# Mutating a nanobody against a Burkholderia acyl-CoA thioesterase

The target, an acyl-CoA thioesterase from Burkholderia: MSFETYHGVVYPAQTDAMGHMTVQYYVAAFDQAMWHLVARLGYNPKWRDERHEGWADVRYEIDFRSELRTGDLFSVVSKVVDAGRSSLKSLHRLVGPDGTVVAELAMTSVYFHLVDRKSIPIPDTIRERVLKASGSNAE

The starting binder, a 117-residue nanobody (VHH): QVQLVESGGGLVQAGDSLRLSCAASGRTFSTSVAGWFRQAPGKERERVASISASGDSTDYADSVKGRFTISRDNAKRTLYLQMNTLKPEDTAVYYCAALGKYTGLYWGQGTQVTVSS

Backbone model:
Amino acid sequence: MSFETYHGVVYPAQTDAMGHMTVQYYVAAFDQAMWHLVARLGYNPKWRDERHEGWADVRYEIDFRSELRTGDLFSVVSKVVDAGRSSLKSLHRLVGPDGTVVAELAMTSVYFHLVDRKSIPIPDTIRERVLKASGSNAE
Amino acid sequence: QVQLVESGGGLVQAGDSLRLSCAASGRTFSTSVAGWFRQAPGKERERVASISASGDSTDYADSVKGRFTISRDNAKRTLYLQMNTLKPEDTAVYYCAALGKYTGLYWGQGTQVTVSS
Repeated sequence: MSFETYHGVVYPAQTDAMGHMTVQYYVAAFDQAMWHLVARLGYNPKWRDERHEGWADVRYEIDFRSELRTGDLFSVVSKVVDAGRSSLKSLHRLVGPDGTVVAELAMTSVYFHLVDRKSIPIPDTIRERVLKASGSNAE
Repeated sequence: QVQLVESGGGLVQAGDSLRLSCAASGRTFSTSVAGWFRQAPGKERERVASISASGDSTDYADSVKGRFTISRDNAKRTLYLQMNTLKPEDTAVYYCAALGKYTGLYWGQGTQVTVSS
């Protein structure tokens, strides 16, 4: 199951001297997408304060394939690839104005207790949505 | 640690029924959410049905609602898919999956279901 997890436009302040979006803004778009992915999977961002539970990103692997220029519209499409006891593996594709995948991130995240400072099992309600999202037809 | 083995696939005619079984090895099946998925040639794997660890909650893809029934027997560590009124578009490799509370996501090797018109 793929989700549209972010939409953006390349602003001039996000570009280098050649008008190309710099790497940090690719990463920022992916970070935004990850928040929206876990929300779709049932994570409530308020749980950081209310339950002391959140996600820790532990590995990024990014392939940069082509450039985005000032004024280009882009989106991120995200999916679940795998899950463990506390870990979630996700794939995020940054899609440019003509539908071309301009960058791809394979991400590993861990469900984490902020006070105990250790990994904890993904909550049951999130595990149910993770399983449902492991097919192409979950919305 | 967990192995999933599907059985019950085969060649049938449109309108027939089949029952798929998925045998789980390992101690954590009763705490796992589980589901059936399918993949037709040239298509992405899609969810068919899912069931909560207790068996109390089920969910179905729109394409199979009213025709397919997911169930589980936690004492036998078995997941079932009853497939009624089969159509040629149900032709696929069917996969059992489970997401364990302590062990993670596991897939079976798949069983072929072929529905001829």

The site comprises the target's helix from Arg127 to Ser134, the tail after it, and a neighbouring strand and loop from Asp82 to Arg85. The nanobody meets it with both its CDR loops and its framework. Numbering runs sequentially along each chain, without an antibody scheme.

All structures and binding effects here are model predictions, so experiments might show something different. Each trial is compared with the incumbent, the best design so far.

## Trial 1: Y102H

The verdict on Y102H is essentially unchanged predicted binding, so the starting design stays. The binder's Tyr102, in CDR3, only grazes the target's Arg85, and histidine does the same. Neither ring seems to contribute much.

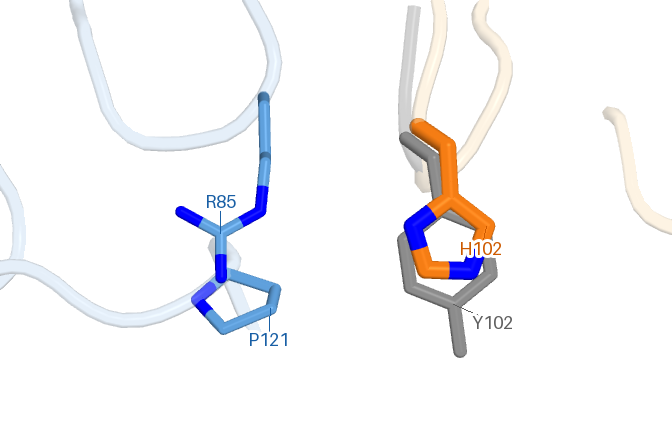
Y102H, with the old side chain in gray, the new one in orange, and the target's Arg85 and Pro121 in blue. These views use one predicted model apiece and draw its polar contacts as dashes; a bond that most other predictions lack is treated as absent in the text.

## Trial 2: G104S

With G104S, predicted affinity falls sharply. The binder's Gly104, in CDR3, lies lightly against the target's Ala83 and Gly84, and the serine variant cannot be placed reliably. Glycine needs little room and allows unusual backbone angles, either of which could matter here.

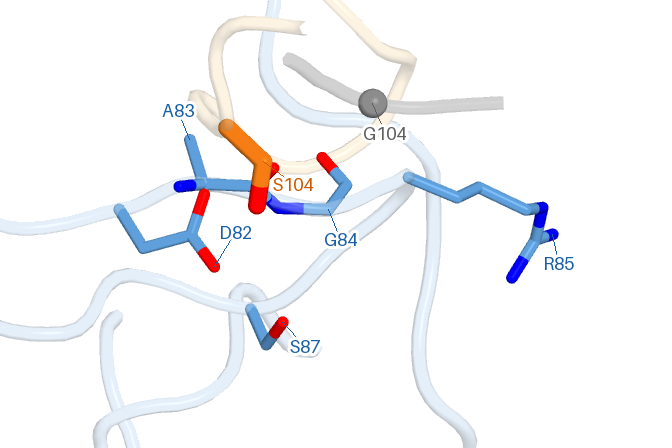
G104S laid onto the earlier pose, near the target's Asp82, Ala83, Gly84 and Arg85.

## Trial 3: G35N

G35N is predicted to weaken binding greatly. The binder's Gly35, in CDR1, just reaches the target's Leu131, and the variant yields no dependable complex. My inference is that asparagine fills space the leucine needs, while offering it a polar neighbour.

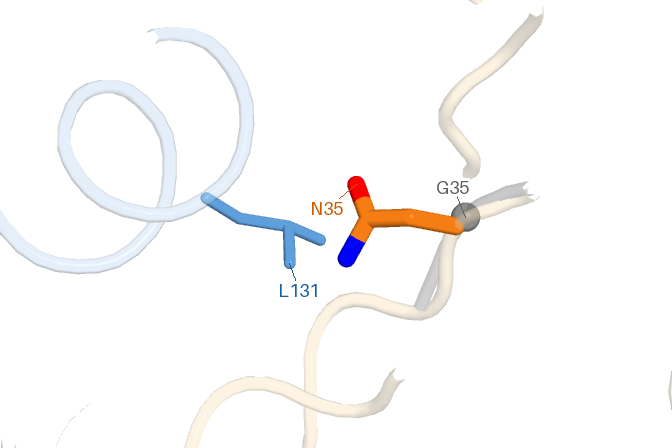
G35N laid onto the earlier pose, beside the target's Leu131.

## Trial 4: T31I

If I had to sum up the prediction for T31I, it'd be "much worse". The binder's Thr31, in CDR1, has only a glancing contact with the target's Arg127, and the isoleucine variant's position is uncertain. So slight a contact doesn't explain the loss.

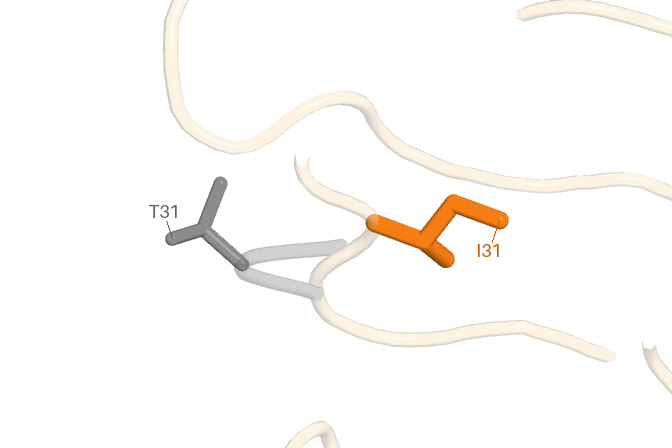
T31I laid onto the earlier pose, with no target residue close enough to draw.

## Trial 5: T31E + Y102E

With T31E + Y102E considered, binding is expected to increase, and this becomes the incumbent. Like their predecessors, the binder's Glu31 and Glu102 only brush the target's Arg127 and Arg85, respectively. Acids near arginines suggest favorable electrostatics, but neither forms a salt bridge here, and neither mutation can be credited separately.

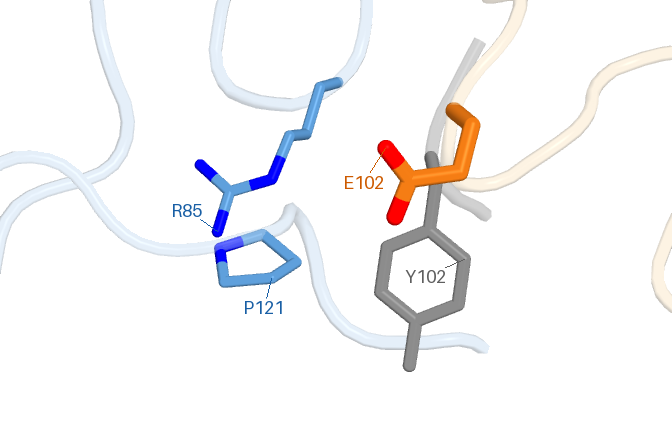
Y102E, near the target's Arg85 and Pro121.

## Trial 6: G104S

In our computational screen, G104S on the new incumbent weakens binding severely. The serine now hydrogen-bonds to the target's Asp82, and some contacts form elsewhere. However, the binder's Leu105 loses its main-chain hydrogen bond with Ala83, while its Leu99 loses a backbone bond to Arg127 and contact with Leu131. Making room for serine seems to displace CDR3.

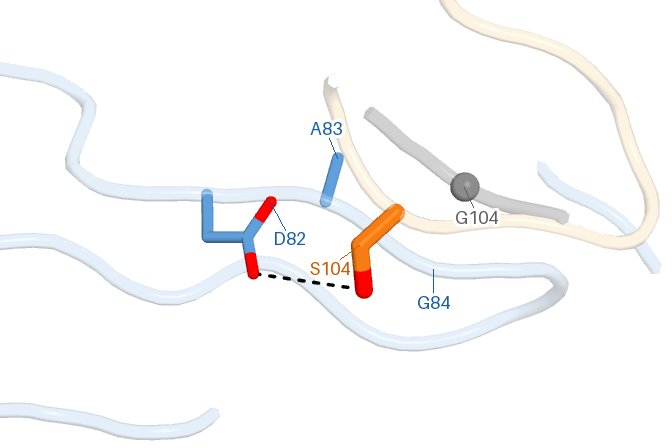
G104S, beside the target's Asp82, Ala83 and Gly84.

## Trial 7: G35N + K101S

The verdict on G35N + K101S is greatly reduced predicted binding, with no trustworthy complex. In the incumbent, CDR3's Lys101 rests against the target's Arg127 and forms a salt bridge with Asp124, which serine cannot do. But G35N was already damaging alone, so this says little about K101S.

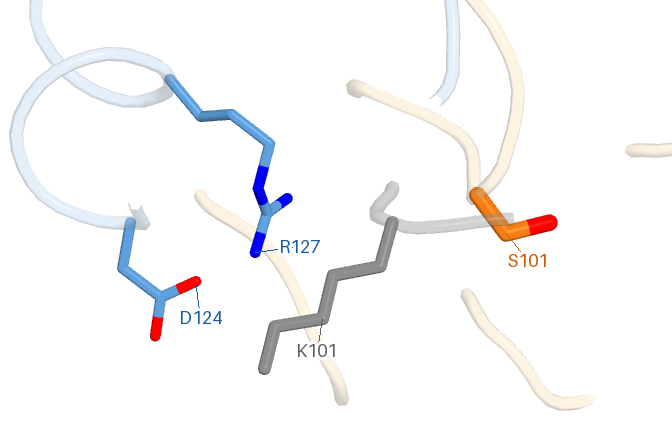
K101S laid onto the earlier pose, near the target's Asp124 and Arg127.

## Trial 8: E31L + V33L

With E31L + V33L, predicted affinity drops steeply, and the binder has no reliable placement. These CDR1 mutations remove the acid near the target's Arg127 and lengthen Val33, which sits against the target's Glu128 and Leu131. Lost charge, crowding or both could be responsible.

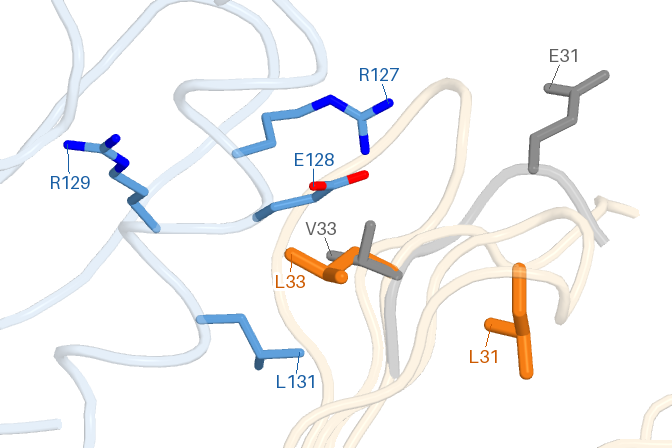
E31L + V33L laid onto the earlier pose, by the target's Arg127, Glu128, Arg129 and Leu131.

## Trial 9: G104Q

G104Q weakens predicted binding substantially. Glutamine replaces the binder's glycine beside the target's Ala83 and Gly84, and no convincing complex emerges. As with serine, the trouble may be having any side chain there.

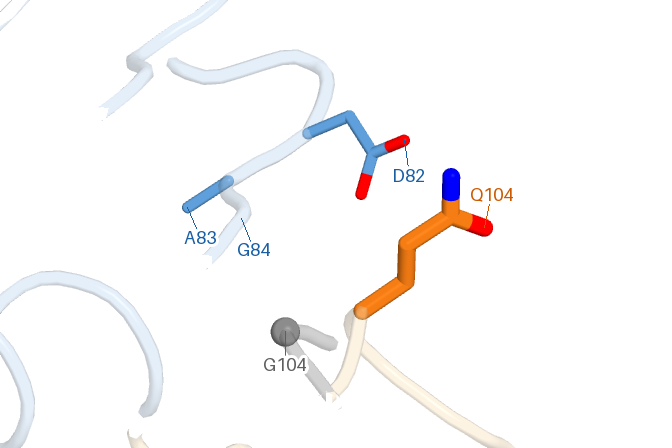
G104Q, near the target's Asp82, Ala83 and Gly84.

## Trial 10: S50E

My short summary of the prediction for S50E is "far worse". The binder's Ser50, in CDR2, skims the target's Lys132. Glutamate presses against both Lys132 and Leu131 without forming a salt bridge, and the binder's Leu99 loses its backbone hydrogen bond to Arg127. Putting an unpaired charge against leucine is probably costly.

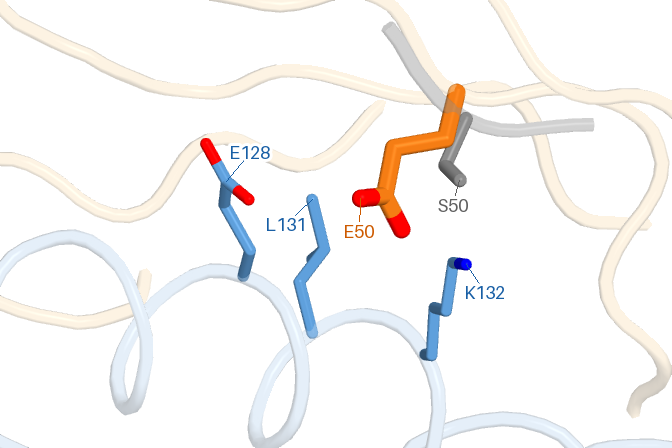
S50E, with the target's Glu128, Leu131 and Lys132.

## Trial 11: G35D

Once G35D is introduced, binding is expected to decrease heavily. Aspartate makes fuller contact with the target's Leu131 than glycine did, but the binder's framework residues Glu44 and Arg45 lose their hold on Ser136, including Arg45's hydrogen bonds. Together with G35N, this suggests that polar bulk beside Leu131 disturbs the fit.

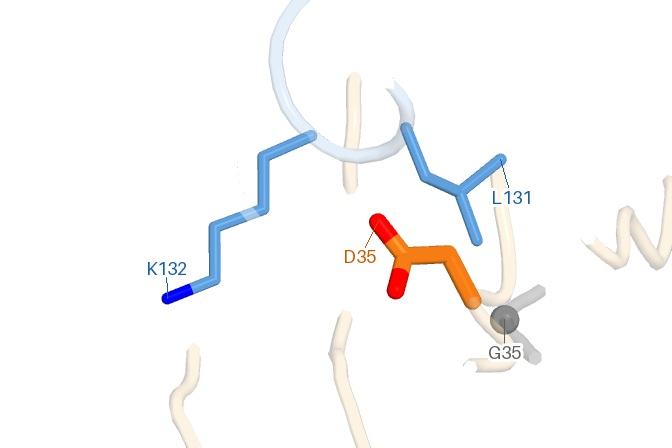
G35D, beside the target's Leu131 and Lys132.

## Trial 12: K101R

Our screen predicts that K101R strengthens binding, so it joins the incumbent. The binder's Arg101 keeps the salt bridge to the target's Asp124 and gives up lysine's contact with Arg127. Arginine's broad guanidinium group may suit the aspartate better, though the contacts don't establish that.

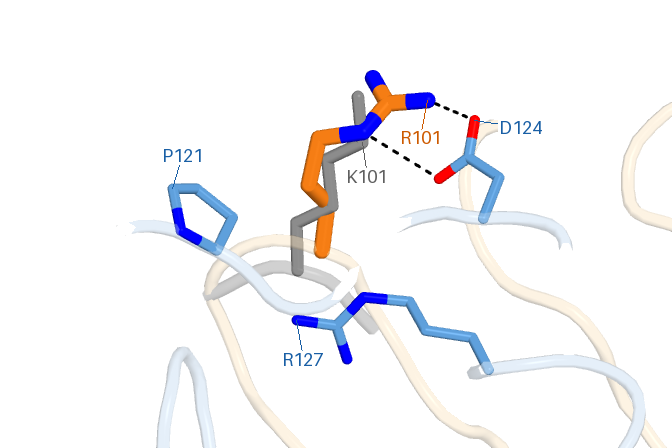
K101R, with the target's Pro121, Asp124 and Arg127.

## Trial 13: V33R

The verdict on V33R is much weaker predicted binding. The new arginine forms a salt bridge with the target's Glu128, and the binder's Arg47 gains one with Glu139, but valine's contact with Leu131 disappears. Those charge pairs apparently cannot replace a compact hydrophobic fit.

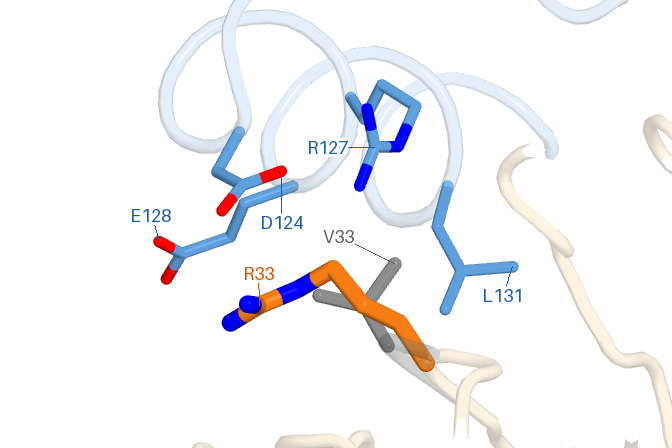
V33R, with the target's Asp124, Arg127, Glu128 and Leu131.

## Trial 14: S52Y

With S52Y, computed affinity falls a long way. CDR2's Ser52 hardly meets the target's Glu128, whereas tyrosine lies against it. The binder's Ser50 gains a hydrogen bond to Glu128, but its Asp59 ends up near that like charge, and its Leu99 trades Leu131 for Ala83. The ring seems to shift the binder along the helix.

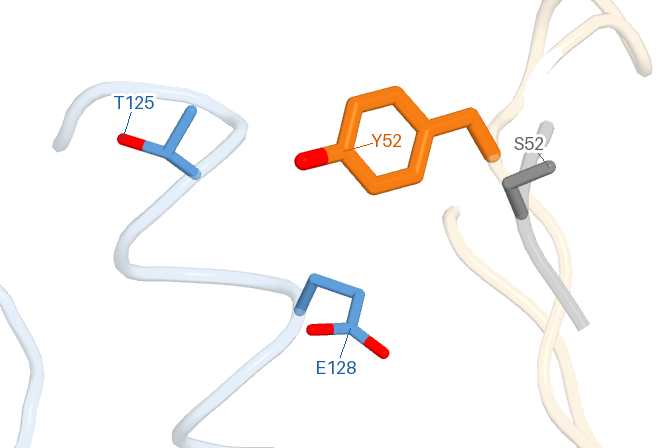
S52Y, near the target's Thr125 and Glu128.

## Trial 15: V33I + L105I

V33I + L105I is predicted to weaken binding considerably. The binder's Ile33 keeps valine's contacts and adds the target's Arg127. In CDR3, Ile105 makes a backbone hydrogen bond to the target's Asp82 in place of leucine's main-chain pairing with Ala83. I suspect that lost pairing, which also accompanied G104S, but neither mutation is tested alone.

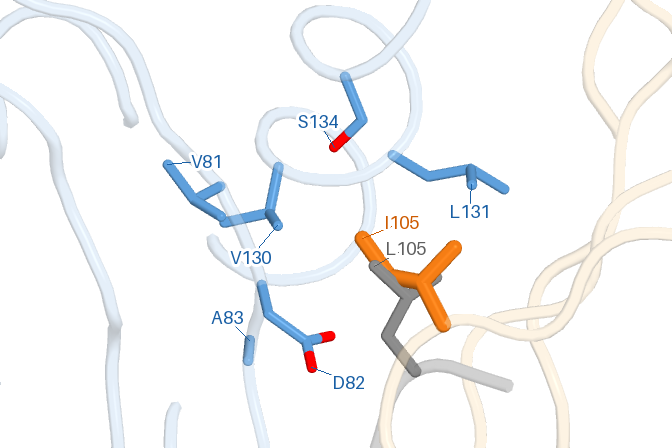
L105I, with the target's Asp82, Ala83, Val130, Leu131 and Ser134.

## Trial 16: L99F

In a word, the prediction for L99F is "better", and it is carried forward. In CDR3, phenylalanine keeps leucine's contacts with the target's Arg127 and Val130, swaps Leu131 for Ala83, and makes a backbone hydrogen bond to Arg127.

The binder's Leu105 also settles against Ala83, and its Arg101 against Pro121. The gain comes despite losing the Asp124 salt bridge and hydrogen bonds to the target's Asn137, so the ring probably fills the space between helix and strand well.

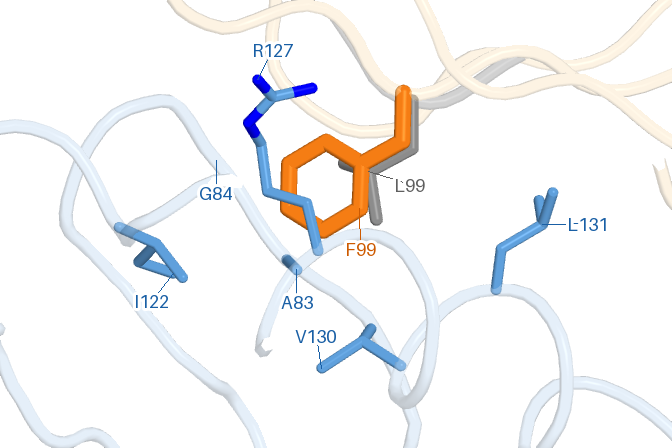
L99F, among the target's Ala83, Ile122, Arg127, Val130 and Leu131.

## Trial 17: G104F

With G104F in place, binding is expected to drop far below the incumbent's. The new ring and the binder's Phe99 both contact the target's Gly84, but Leu105 loses its packing against Ala83, and Arg101 moves from Pro121 to Arg127. Again, a side chain at 104 appears to push CDR3 out of position.

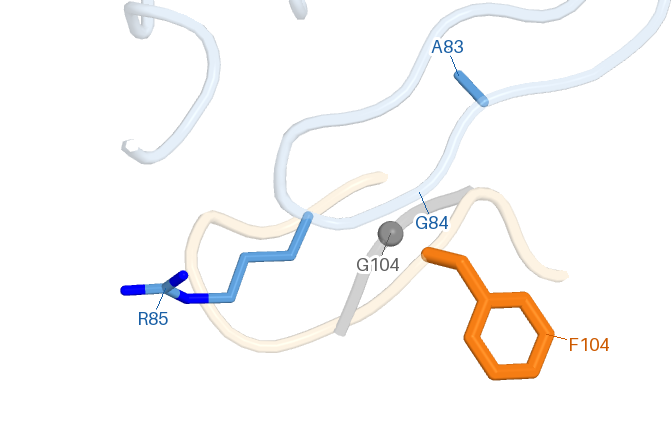
G104F, beside the target's Ala83, Gly84 and Arg85.

## The final design

The best design carries T31E + L99F + K101R + Y102E: QVQLVESGGGLVQAGDSLRLSCAASGRTFSESVAGWFRQAPGKERERVASISASGDSTDYADSVKGRFTISRDNAKRTLYLQMNTLKPEDTAVYYCAAFGRETGLYWGQGTQVTVSS

It is predicted to bind far better than the start, and its interface is modelled with confidence. In this complex, the binder's Glu102 does form a salt bridge with the target's Arg85.

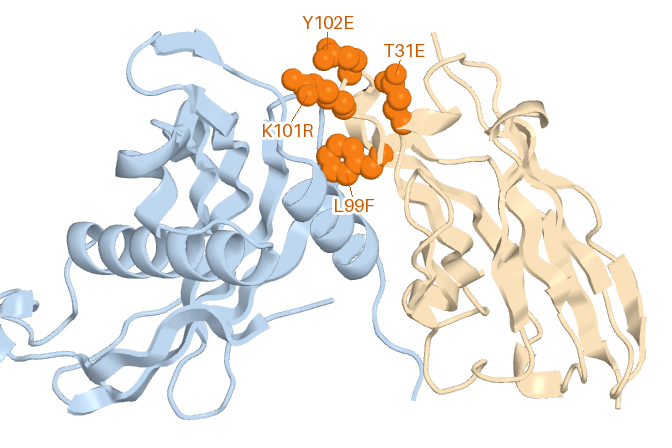
The whole final complex, with the target in pale blue, the binder in pale orange and the mutated side chains as orange spheres.

## What this target wants

The predictions favor a hydrophobic core against the target's helix: compact Val33 and framework Phe37 at Leu131, and aromatic Phe99 between Ala83, Arg127 and Val130. Backbone hydrogen bonds flank it, from the binder's Leu105 to Ala83 and from its Arg45 and Arg47 to Ser136. The binder's Arg47 and Asp59 also lie against Lys132, and its Trp107 against Ser134.

At the rim, they favor arginine at binder position 101 and glutamates at 31 and 102, the latter supported only as a pair.

They argue for keeping glycine at 35 and 104 and small serines at 50 and 52, and against enlarging Val33 or putting a greasy side chain at 31. An extra salt bridge or hydrogen bond is not enough if the core packing or backbone pairing suffers.